# Fitting an antibody to a firefly CBM39 protein

Charged side chains and exposed hydrophobic patches lie close together at this site on the CBM39 domain-containing protein of Photinus pyralis. A binder has to cover the greasy surfaces without burying the neighboring charges unpaired. Here the binder is an antibody Fv. Every complex is a computed model, and every binding outcome is a prediction rather than a measurement.

Target sequence: MVRFKLAFLFIALLLLGGRRCCELKVSAFRAYQNNFVVFEITYEGSPRSIAIRLGVDQPVLNIENVNRIESSRNKVSRHGVNLQPLHLRVGDKIYYKLFMETQDGRGNCETATESFQIQEIKILNRN

Starting antibody: VH: EVQLLESGGGLVRPGGSLRLSCAASEFKIEDSAMVWVRQAPGKGLEWVSAISRRRRRTYYADSVKSRFTISRDNSKNTLYLQMNSLRAEDTAVYYCARLDLDNGVIKMLWGRGTLVTVSS VL: QSVLTQPPSVSAAPGQKVAVSCSGSSSNTGGPTFSWYQQLPGTAPKLLIYDSIYRASGIPDRFSGSKSGTSATLGITGLQTGDEADYYCGTAGGNRTGQVFGGGTRLTVL

Computed backbone of the complex, before any changes:
Amino acid sequence: MVRFKLAFLFIALLLLGGRRCCELKVSAFRAYQNNFVVFEITYEGSPRSIAIRLGVDQPVLNIENVNRIESSRNKVSRHGVNLQPLHLRVGDKIYYKLFMETQDGRGNCETATESFQIQEIKILNRN
Amino acid sequence: EVQLLESGGGLVRPGGSLRLSCAASEFKIEDSAMVWVRQAPGKGLEWVSAISRRRRRTYYADSVKSRFTISRDNSKNTLYLQMNSLRAEDTAVYYCARLDLDNGVIKMLWGRGTLVTVSS
Amino acid sequence: QSVLTQPPSVSAAPGQKVAVSCSGSSSNTGGPTFSWYQQLPGTAPKLLIYDSIYRASGIPDRFSGSKSGTSATLGITGLQTGDEADYYCGTAGGNRTGQVFGGGTRLTVL
């Protein structure tokens, strides 16, 4: 049917056009008792750097962490963010936005603002 | 349908104090970040103070640090701004606002404002 | 003080389009993230655009936001006399906890 074919083409065009920018996402999040959070970020392409900007219990993204990408074998970037002197608690909400810079500057992108609510705070076991 | 109603503004002499209130309806005030923004007569907007969800984190502009205190009373569903050691440059309309993220959309809802005049 | 620079005024005829610029600076990766606010005469400000490009709930699609580097633009098409207002851009400030507003732009529709 013509209507069905048009809908399929529209979905396919959106997926192709948006996938390069929208492939940047958080795949895991961990909070630690020393006010340290780790984001695992999946991405496509060959970025020069990946950044996260975040806010704690507010969508004002005033804290930034930037990792430079030397290797992309696993397509995962790990971002440790020190939130001192902010004291993390279960129930705190982390608002965040991701940014990617490419080697040639032509594939730069940013995500919409999203959030996680902290469900547990992990203990660092150092002996 | 969501409303923020400020009160407590008025005329005060330099060195005086005022307490502004912002009564919230249609949402629990503890569930959102809340901000105070002021606007001097004929001037632009200036951020003053913020309080995070669950009132554990407060923030102040340098121009008001140590003189102003933001707080909220969840049982009264009301945000406050305690203003001490007032100066002429604090003369402004003071707005409270709700700042939240709802279904991927940032929402900022403003009250109607209350006028503070600091004059000899 | 604001670190965001806006022209003090812009004007256009009803039915036309206008752009309001906002220039900032930032050491943050990807540059500033902008918001836009409308303040109609005698009223409180209202959020128009968040995350630089997304319309707030209930804002008609003739309002649009864009950014390039450290600058942002608010676009308004199909101008109406009811669009006469002050327009402010905003972003997170340099003190980690505050917000910064531009000085405002007065739009006249004539």
């Amino acid at each position: 049917m013509v209507r069905f074919k048009l809908a399929f083409l529209f979905i396919a065009l959106l997926l192709l056009g948006g996938r390069r920018c929208c492939e940047l996402k958080v795949s895991a999040f961990r909070a630690y008792q020393n006010n340290f959070v780790v984001f695992e970020i999946t991405y496509e392409g060959s970025p020069r750097s990946i950044a996260i900007r975040l806010g704690v219990d507010q969508p004002v993204l005033n804290i930034e962490n930037v990792n430079r990408i030397e290797s992309s074998r696993n397509k995962v970037s790990r971002h440790g963010v020190n939130l001192q002197p902010l004291h993390l608690r279960v129930g705190d909400k982390i608002y965040y936005k991701l940014f990617m810079e490419t080697q040639d500057g032509r594939g730069n992108c940013e995500t919409a603002t999203e959030s996680f609510q902290i469900q547990e705070i992990k203990i660092l076991n150092r002996n | 349908e969501v409303q923020l109603l400020e009160s407590g503004g008025g005329l005060v002499r330099p060195g005086g104090s005022l307490r502004l209130s912002c009564a919230a309806s249609e949402f629990k005030i503890e569930d959102s970040a809340m901000v105070w923004v002021r606007q001097a007569p004929g001037k632009g907007l200036e951020w003053v103070s913020a309080i995070s969800r669950r009132r554990r984190r407060t923030y102040y502009a340098d121009s008001v640090k140590s003189r102003f205190t933001i707080s909220r009373d969840n049982s009264k569903n009301t945000l406050y701004l305690q203003m001490n050691s007032l100066r002429a440059e604090d003369t402004a309309v003071y707005y409270c606002a709700r700042l939240d993220l709802d279904n991927g959309v940032i929402k900022m809802l403003w009250g109607r404002g209350t006028l503070v005049t600091v004059s000899s | 003080q604001s670190v965001l620079t806006q022209p003090p005024s812009v004007s256009a005829a009803p039915g036309q389009k206008v752009a309001v610029s906002c220039s900032g600076s930032s050491s943050n990766t990807g540059g500033p993230t902008f918001s836009w606010y409308q303040q109609l005469p005698g009223t409180a400000p209202k959020l128009l655009i968040y995350d630089s490009i997304y319309r707030a709930s209930g804002i008609p699609d003739r309002f649009s936001g864009s950014k390039s580097g450290t600058s942002a633009t608010l676009g308004i098409t199909g101008l109406q006399t009811g669009d006469e207002a002050d327009y402010y851009c905003g972003t997170a400030g340099g003190n980690r906890t505050g917000q910064v507003f531009g000085g405002g732009t007065r739009l006249t529709v004539l």

Numbering runs sequentially along each chain. Antibody residues are marked heavy or light, and all others belong to the target. Each variant is built on and compared with the current lead, initially the starting antibody.

## 1. Light N28I and G30R

Do light N28I and G30R undermine what the starting antibody does well? Yes, predicted binding falls sharply.

In CDR-L1, light N28 rests against target R53 and E64, while light G30 only grazes the surface. The variant has no reliable modeled placement, so neither mutation can be singled out. Both are dropped.

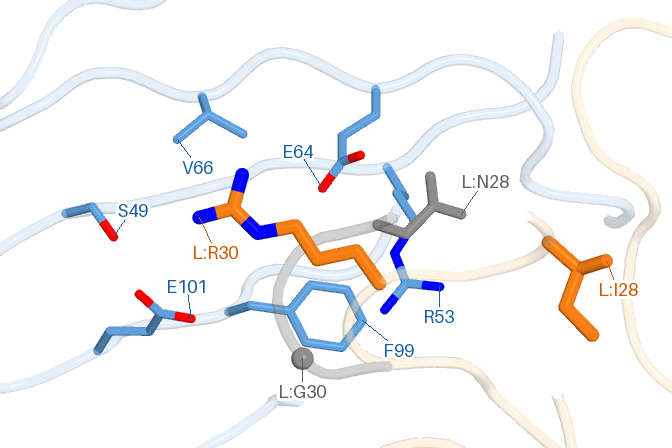
Light N28I and G30R are overlaid on the earlier pose near target R53, E64 and E101, with old side chains gray, new ones orange and target residues blue. In every panel, a dashed line is a polar contact in that particular model; the discussion ignores those that don't recur across predictions.

## 2. Heavy L99H

Would heavy L99H be a step backward? No, it is a predicted step forward.

This CDR-H3 position lies against target P59 as either leucine or histidine. Next door, heavy D100 gains packing and a hydrogen bond with target Y95, although light T29 loses its backbone bond to target R53. The benefit may therefore come from how the loop settles. This variant becomes the current lead.

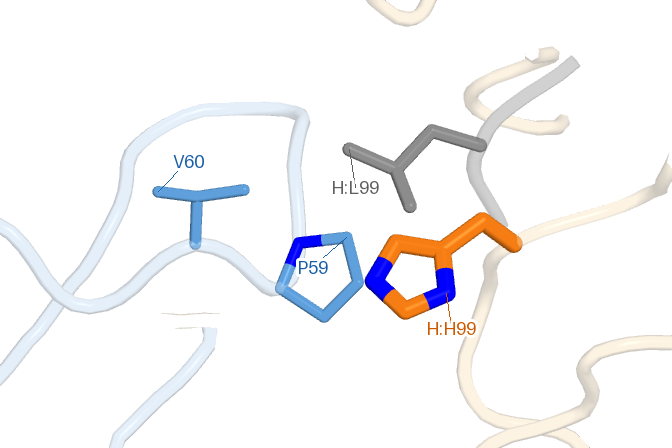
Heavy L99H is shown with target P59 and V60.

## 3. Heavy Y59F and light G31M

Are heavy Y59F and light G31M likely to hurt the interaction? Yes, it is expected to weaken.

Heavy F59 in CDR-H2 leans more fully on target Q58. Light M31 keeps the backbone hydrogen bond to target R53 and reaches the hydrophobic A51 and F99. However, the antibody shifts, and light N28 and T29 lose contacts, which may outweigh the added packing. Neither mutation is kept.

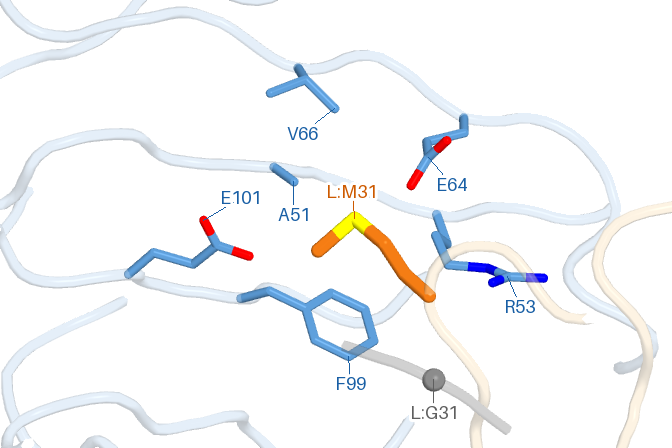
Light G31M is shown with target A51, R53 and F99.

## 4. Light G31F

Does light G31F undermine the current lead? Yes, severely, according to the prediction.

The ring covers target A51 and F99, but the backbone hydrogen bond to target R53 disappears. The complex rearranges, removing packing by light N28, light T29 and heavy D100. In this setting, the ring seems to fit only at the expense of other contacts, and the lead stands.

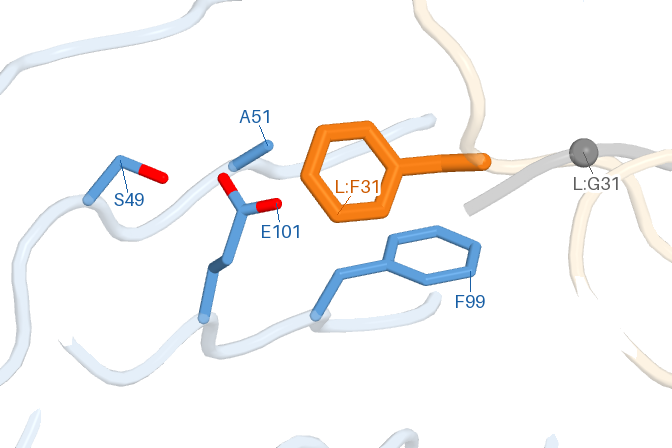
Light G31F is shown with target S49, A51, F99 and E101.

## 5. Light D51T

Would light D51T be a step backward? Yes, modeled binding worsens greatly.

Light D51 in CDR-L2 forms a salt bridge with target K97 and hydrogen bonds to the backbone and side chain of target T113. Neutral threonine probably cannot sustain this network, though the variant yields no dependable pose to inspect. Aspartate stays.

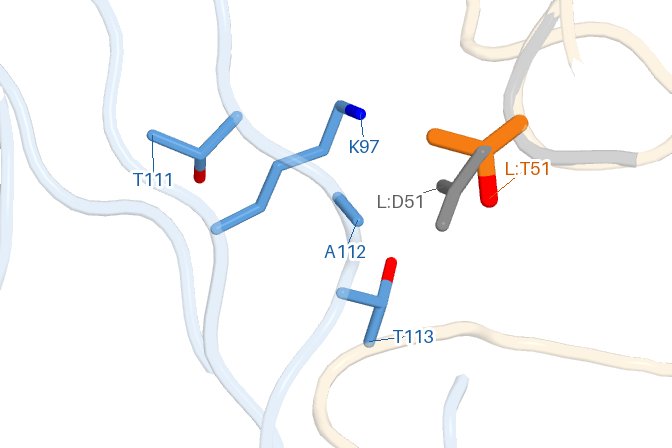
Light D51T is overlaid on the earlier pose beside target K97, A112 and T113.

## 6. Heavy R55Q and H99N

Are heavy R55Q and H99N likely to hurt binding? Yes, the prediction is that they do.

Heavy R55 in CDR-H2 pairs with target D57 and D92 and hydrogen bonds to the H87 backbone, whereas glutamine finds no lasting partner. Heavy N99 touches target P59 and V60, but the pose moves and heavy D100 loses its packing against target Y95. Lost charge pairing is a plausible cause, although the mutations are not tested apart. Both are discarded.

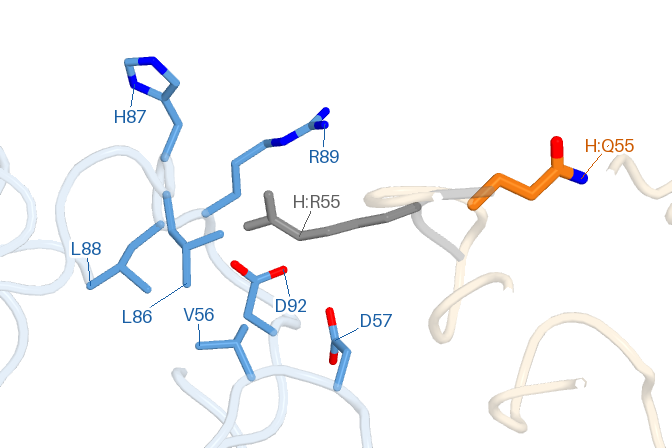
Heavy R55Q is shown with target D57, H87 and D92.

## 7. Heavy R53S, heavy L101Y and light T33R

Do heavy R53S, heavy L101Y and light T33R undermine the current lead? Yes, the predicted loss is large.

Heavy R53 forms a salt bridge with target D57, heavy L101 nestles against target Y95 and T113 through S115, and light T33 skims target R53 and K97. Removing a charge pair, crowding the leucine's site or bringing positive charges together could each do harm. With no trustworthy pose, the cause stays open, and none is kept.

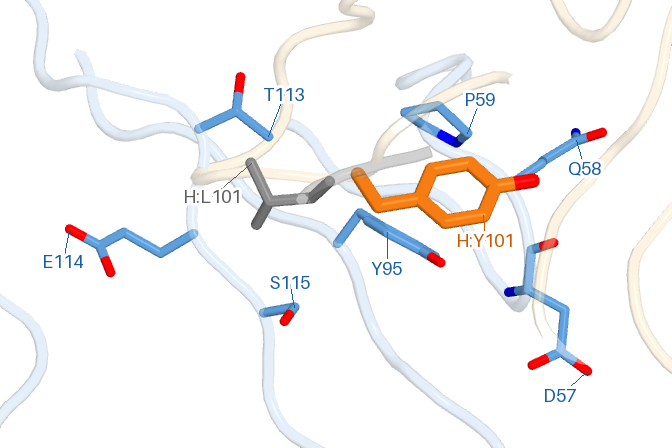
Heavy L101Y is overlaid on the earlier pose near target Y95, T113, E114 and S115.

## 8. Heavy R53Y, light G30R and light G31F

Would heavy R53Y with light G30R and G31F be a step backward? No, computed binding improves.

Heavy Y53 gives up the salt bridge to target D57 but keeps the backbone hydrogen bond, adds a bond to target Q117 and removes a positive charge near target K93. Light R30 pairs with target E101. Light F31 trades the backbone bond to target R53 for packing across A51, V66, F99 and E101. As the pose shifts, heavy R57 gains a salt bridge to target D57, while heavy D100 lets go of target Y95.

Both light mutations appear in earlier, much poorer variants, so their value seems to depend on context. All three mutations enter the current lead, and the credit belongs to the set.

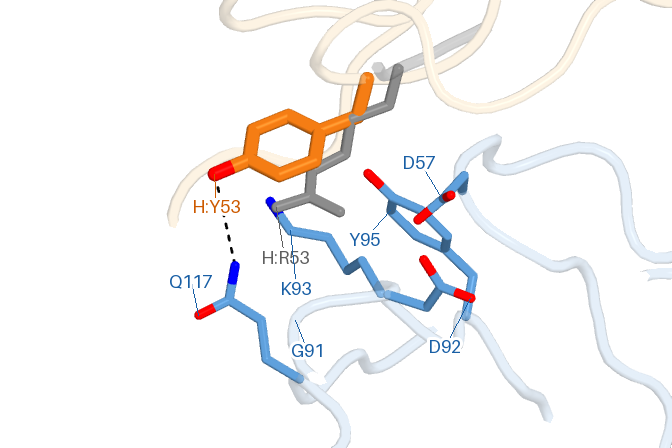
Heavy R53Y is shown with target D57, K93 and Q117.

## 9. Heavy Y59Q, heavy H99Y and light D51H

Are heavy Y59Q, heavy H99Y and light D51H likely to hurt the interaction? Yes, it is predicted to suffer badly.

Heavy Q59 loses tyrosine's hydrogen bond to the target V56 backbone and most of its contact with Q58. Heavy Y99 reaches target V60 as well as P59. Light H51 bonds to target K97 and E110 but abandons T113. The lost backbone bonds may matter more than the new contacts. The lead is unchanged.

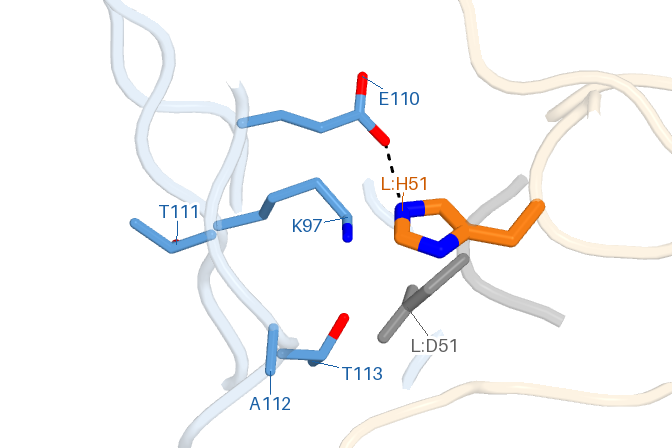
Light D51H is shown with target K97, E110 and T113.

## 10. Heavy R56K, heavy H99N and light G93D

Do heavy R56K, heavy H99N and light G93D undermine the current lead? Yes, modeled binding is far weaker.

Heavy R56 has a salt bridge to target D92 that lysine fails to keep, despite its matching charge. Heavy N99 replaces packing against target P59 with a hydrogen bond to its backbone, and light D93 merely brushes target N62. Heavy Y53 also loses its bonds to target D57 and Q117, suggesting that CDR-H2 loosens. All three mutations are dropped.

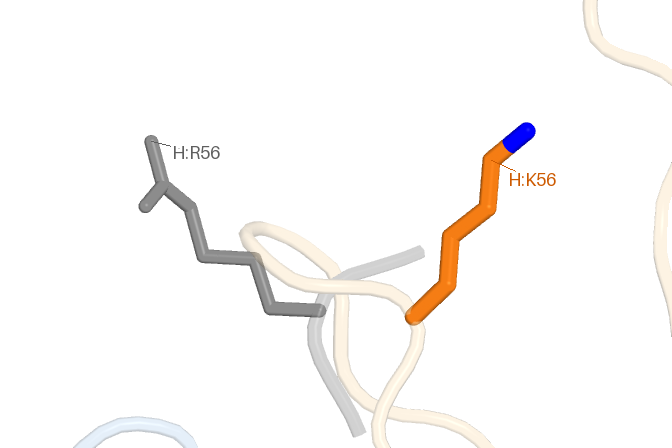
Heavy R56K is shown with the old binder overlaid on the new pose and no target residue near enough to draw.

## 11. Light A92W

Would light A92W be a step backward? Yes, predicted binding worsens.

In CDR-L3, light A92 makes only glancing contact with target R53 and V60 through N62. Tryptophan settles against the hydrophobic V60 and L61, which looks favorable, so the contacts do not explain the loss. Alanine stays.

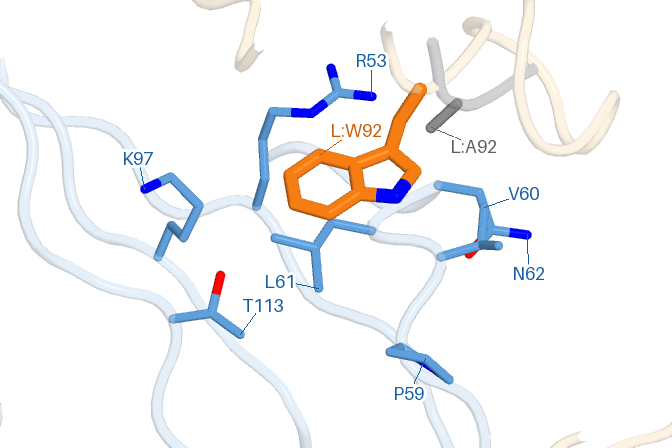
Light A92W is shown with target R53, V60, L61 and N62.

## 12. Light A92S

Is light A92S likely to hurt the interaction? No, it is expected to stay about the same.

Serine adds hydrogen bonds to target R53 and the L61 backbone. These may only repay the cost of taking polar groups out of water. The current lead keeps alanine.

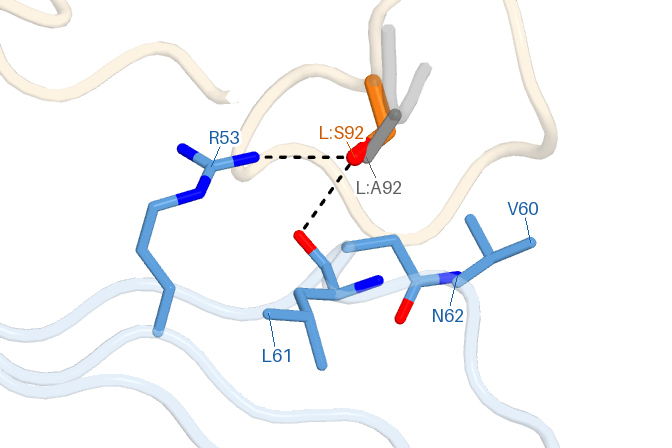
Light A92S is shown with target R53, V60, L61 and N62.

## 13. Light G94D and T97N

Do light G94D and T97N undermine the current lead? No, the variant is predicted to keep pace.

Light position 94 has no persistent target contact before or after. Light N97 loses threonine's backbone hydrogen bond to target N62, and heavy Y53 loses its backbone bond to target D57. Neither bond seems essential here, but the mutations are not adopted.

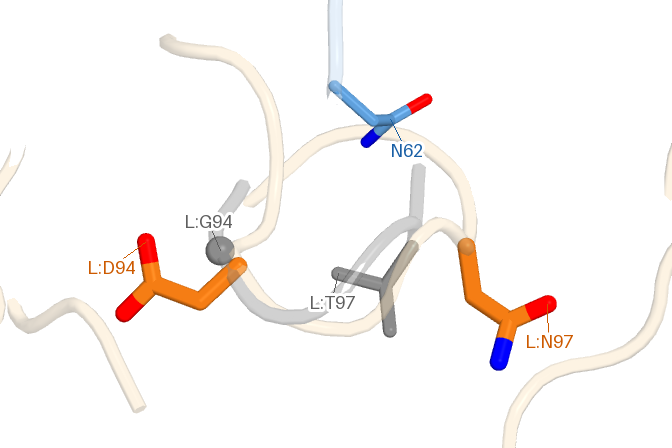
Light G94D and T97N are shown with target N62.

## 14. Light T29E

Would light T29E be a step backward? No, the prediction is closer to standing still.

Glutamate exchanges hydrogen bonds with target R53 and E64 for a salt bridge to R53. The backbones of light R30 and F31 pick up target E64, while some packing is lost elsewhere. The trade appears even, and threonine remains.

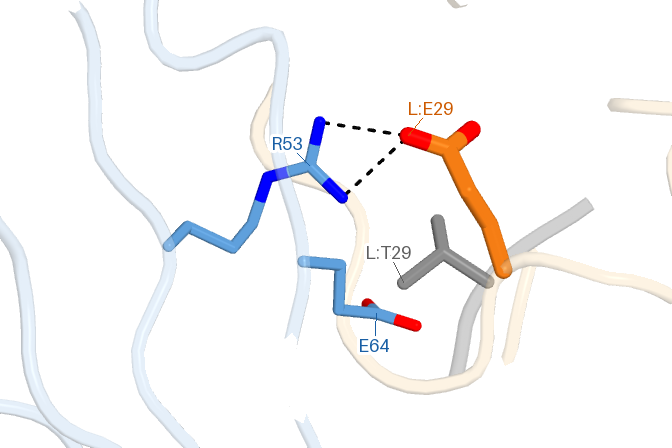
Light T29E is shown with target R53 and E64.

## 15. Heavy D102I and light T97N

Are heavy D102I and light T97N likely to hurt binding? No, they are predicted to help.

Heavy position 102 has no stable target contact as either residue, and the backbone bonds to target N62 and D57 are again lost. However, heavy D100 regains its packing and hydrogen bond with target Y95, and light Y54 meets target R19. Since light T97N also appears in a neutral variant, an indirect effect of heavy I102 on CDR-H3 is plausible but unproven. Both mutations are kept.

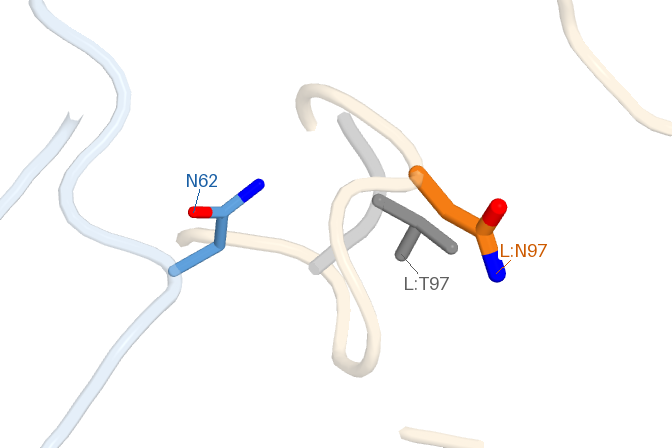
Light T97N is shown with target N62.

## What the predictions favor

Variant 15 is the best overall, with far better predicted binding than the start. It carries heavy R53Y, L99H and D102I, and light G30R, G31F and T97N.

Final antibody: VH: EVQLLESGGGLVRPGGSLRLSCAASEFKIEDSAMVWVRQAPGKGLEWVSAISYRRRRTYYADSVKSRFTISRDNSKNTLYLQMNSLRAEDTAVYYCARHDLINGVIKMLWGRGTLVTVSS VL: QSVLTQPPSVSAAPGQKVAVSCSGSSSNTRFPTFSWYQQLPGTAPKLLIYDSIYRASGIPDRFSGSKSGTSATLGITGLQTGDEADYYCGTAGGNRNGQVFGGGTRLTVL

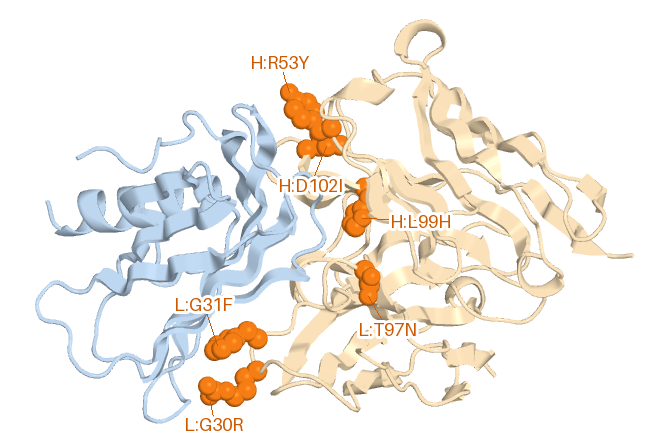
The final complex shows the target in pale blue, the antibody in pale orange and side chains that differ from the start as orange spheres.

On the heavy chain, the predictions favor a CDR-H2 arginine facing target D57 and D92, a role that heavy R57 finally fills. Tyrosines at heavy 53 and 59 supply hydrogen bonds to target Q117 and the V56 backbone. In CDR-H3, heavy H99 covers target P59, while the polar heavy D100 and aliphatic heavy L101 engage target Y95.

On the light chain, they favor aspartate at 51 against target K97 and T113, a polar residue at 29 near target R53 and E64, and a small one at 92. Light R30 complements target E101, and the aromatic light F31 covers target A51, V66 and F99, but their benefit appears only in combination with each other and heavy Y53.

The models argue against replacing light D51, putting bulk at light 92 or enlarging light 31 alone. Less directly, they warn against removing CDR-H2 salt bridges without a replacement. Added contacts are no guarantee of stronger predicted binding, particularly when they displace existing ones.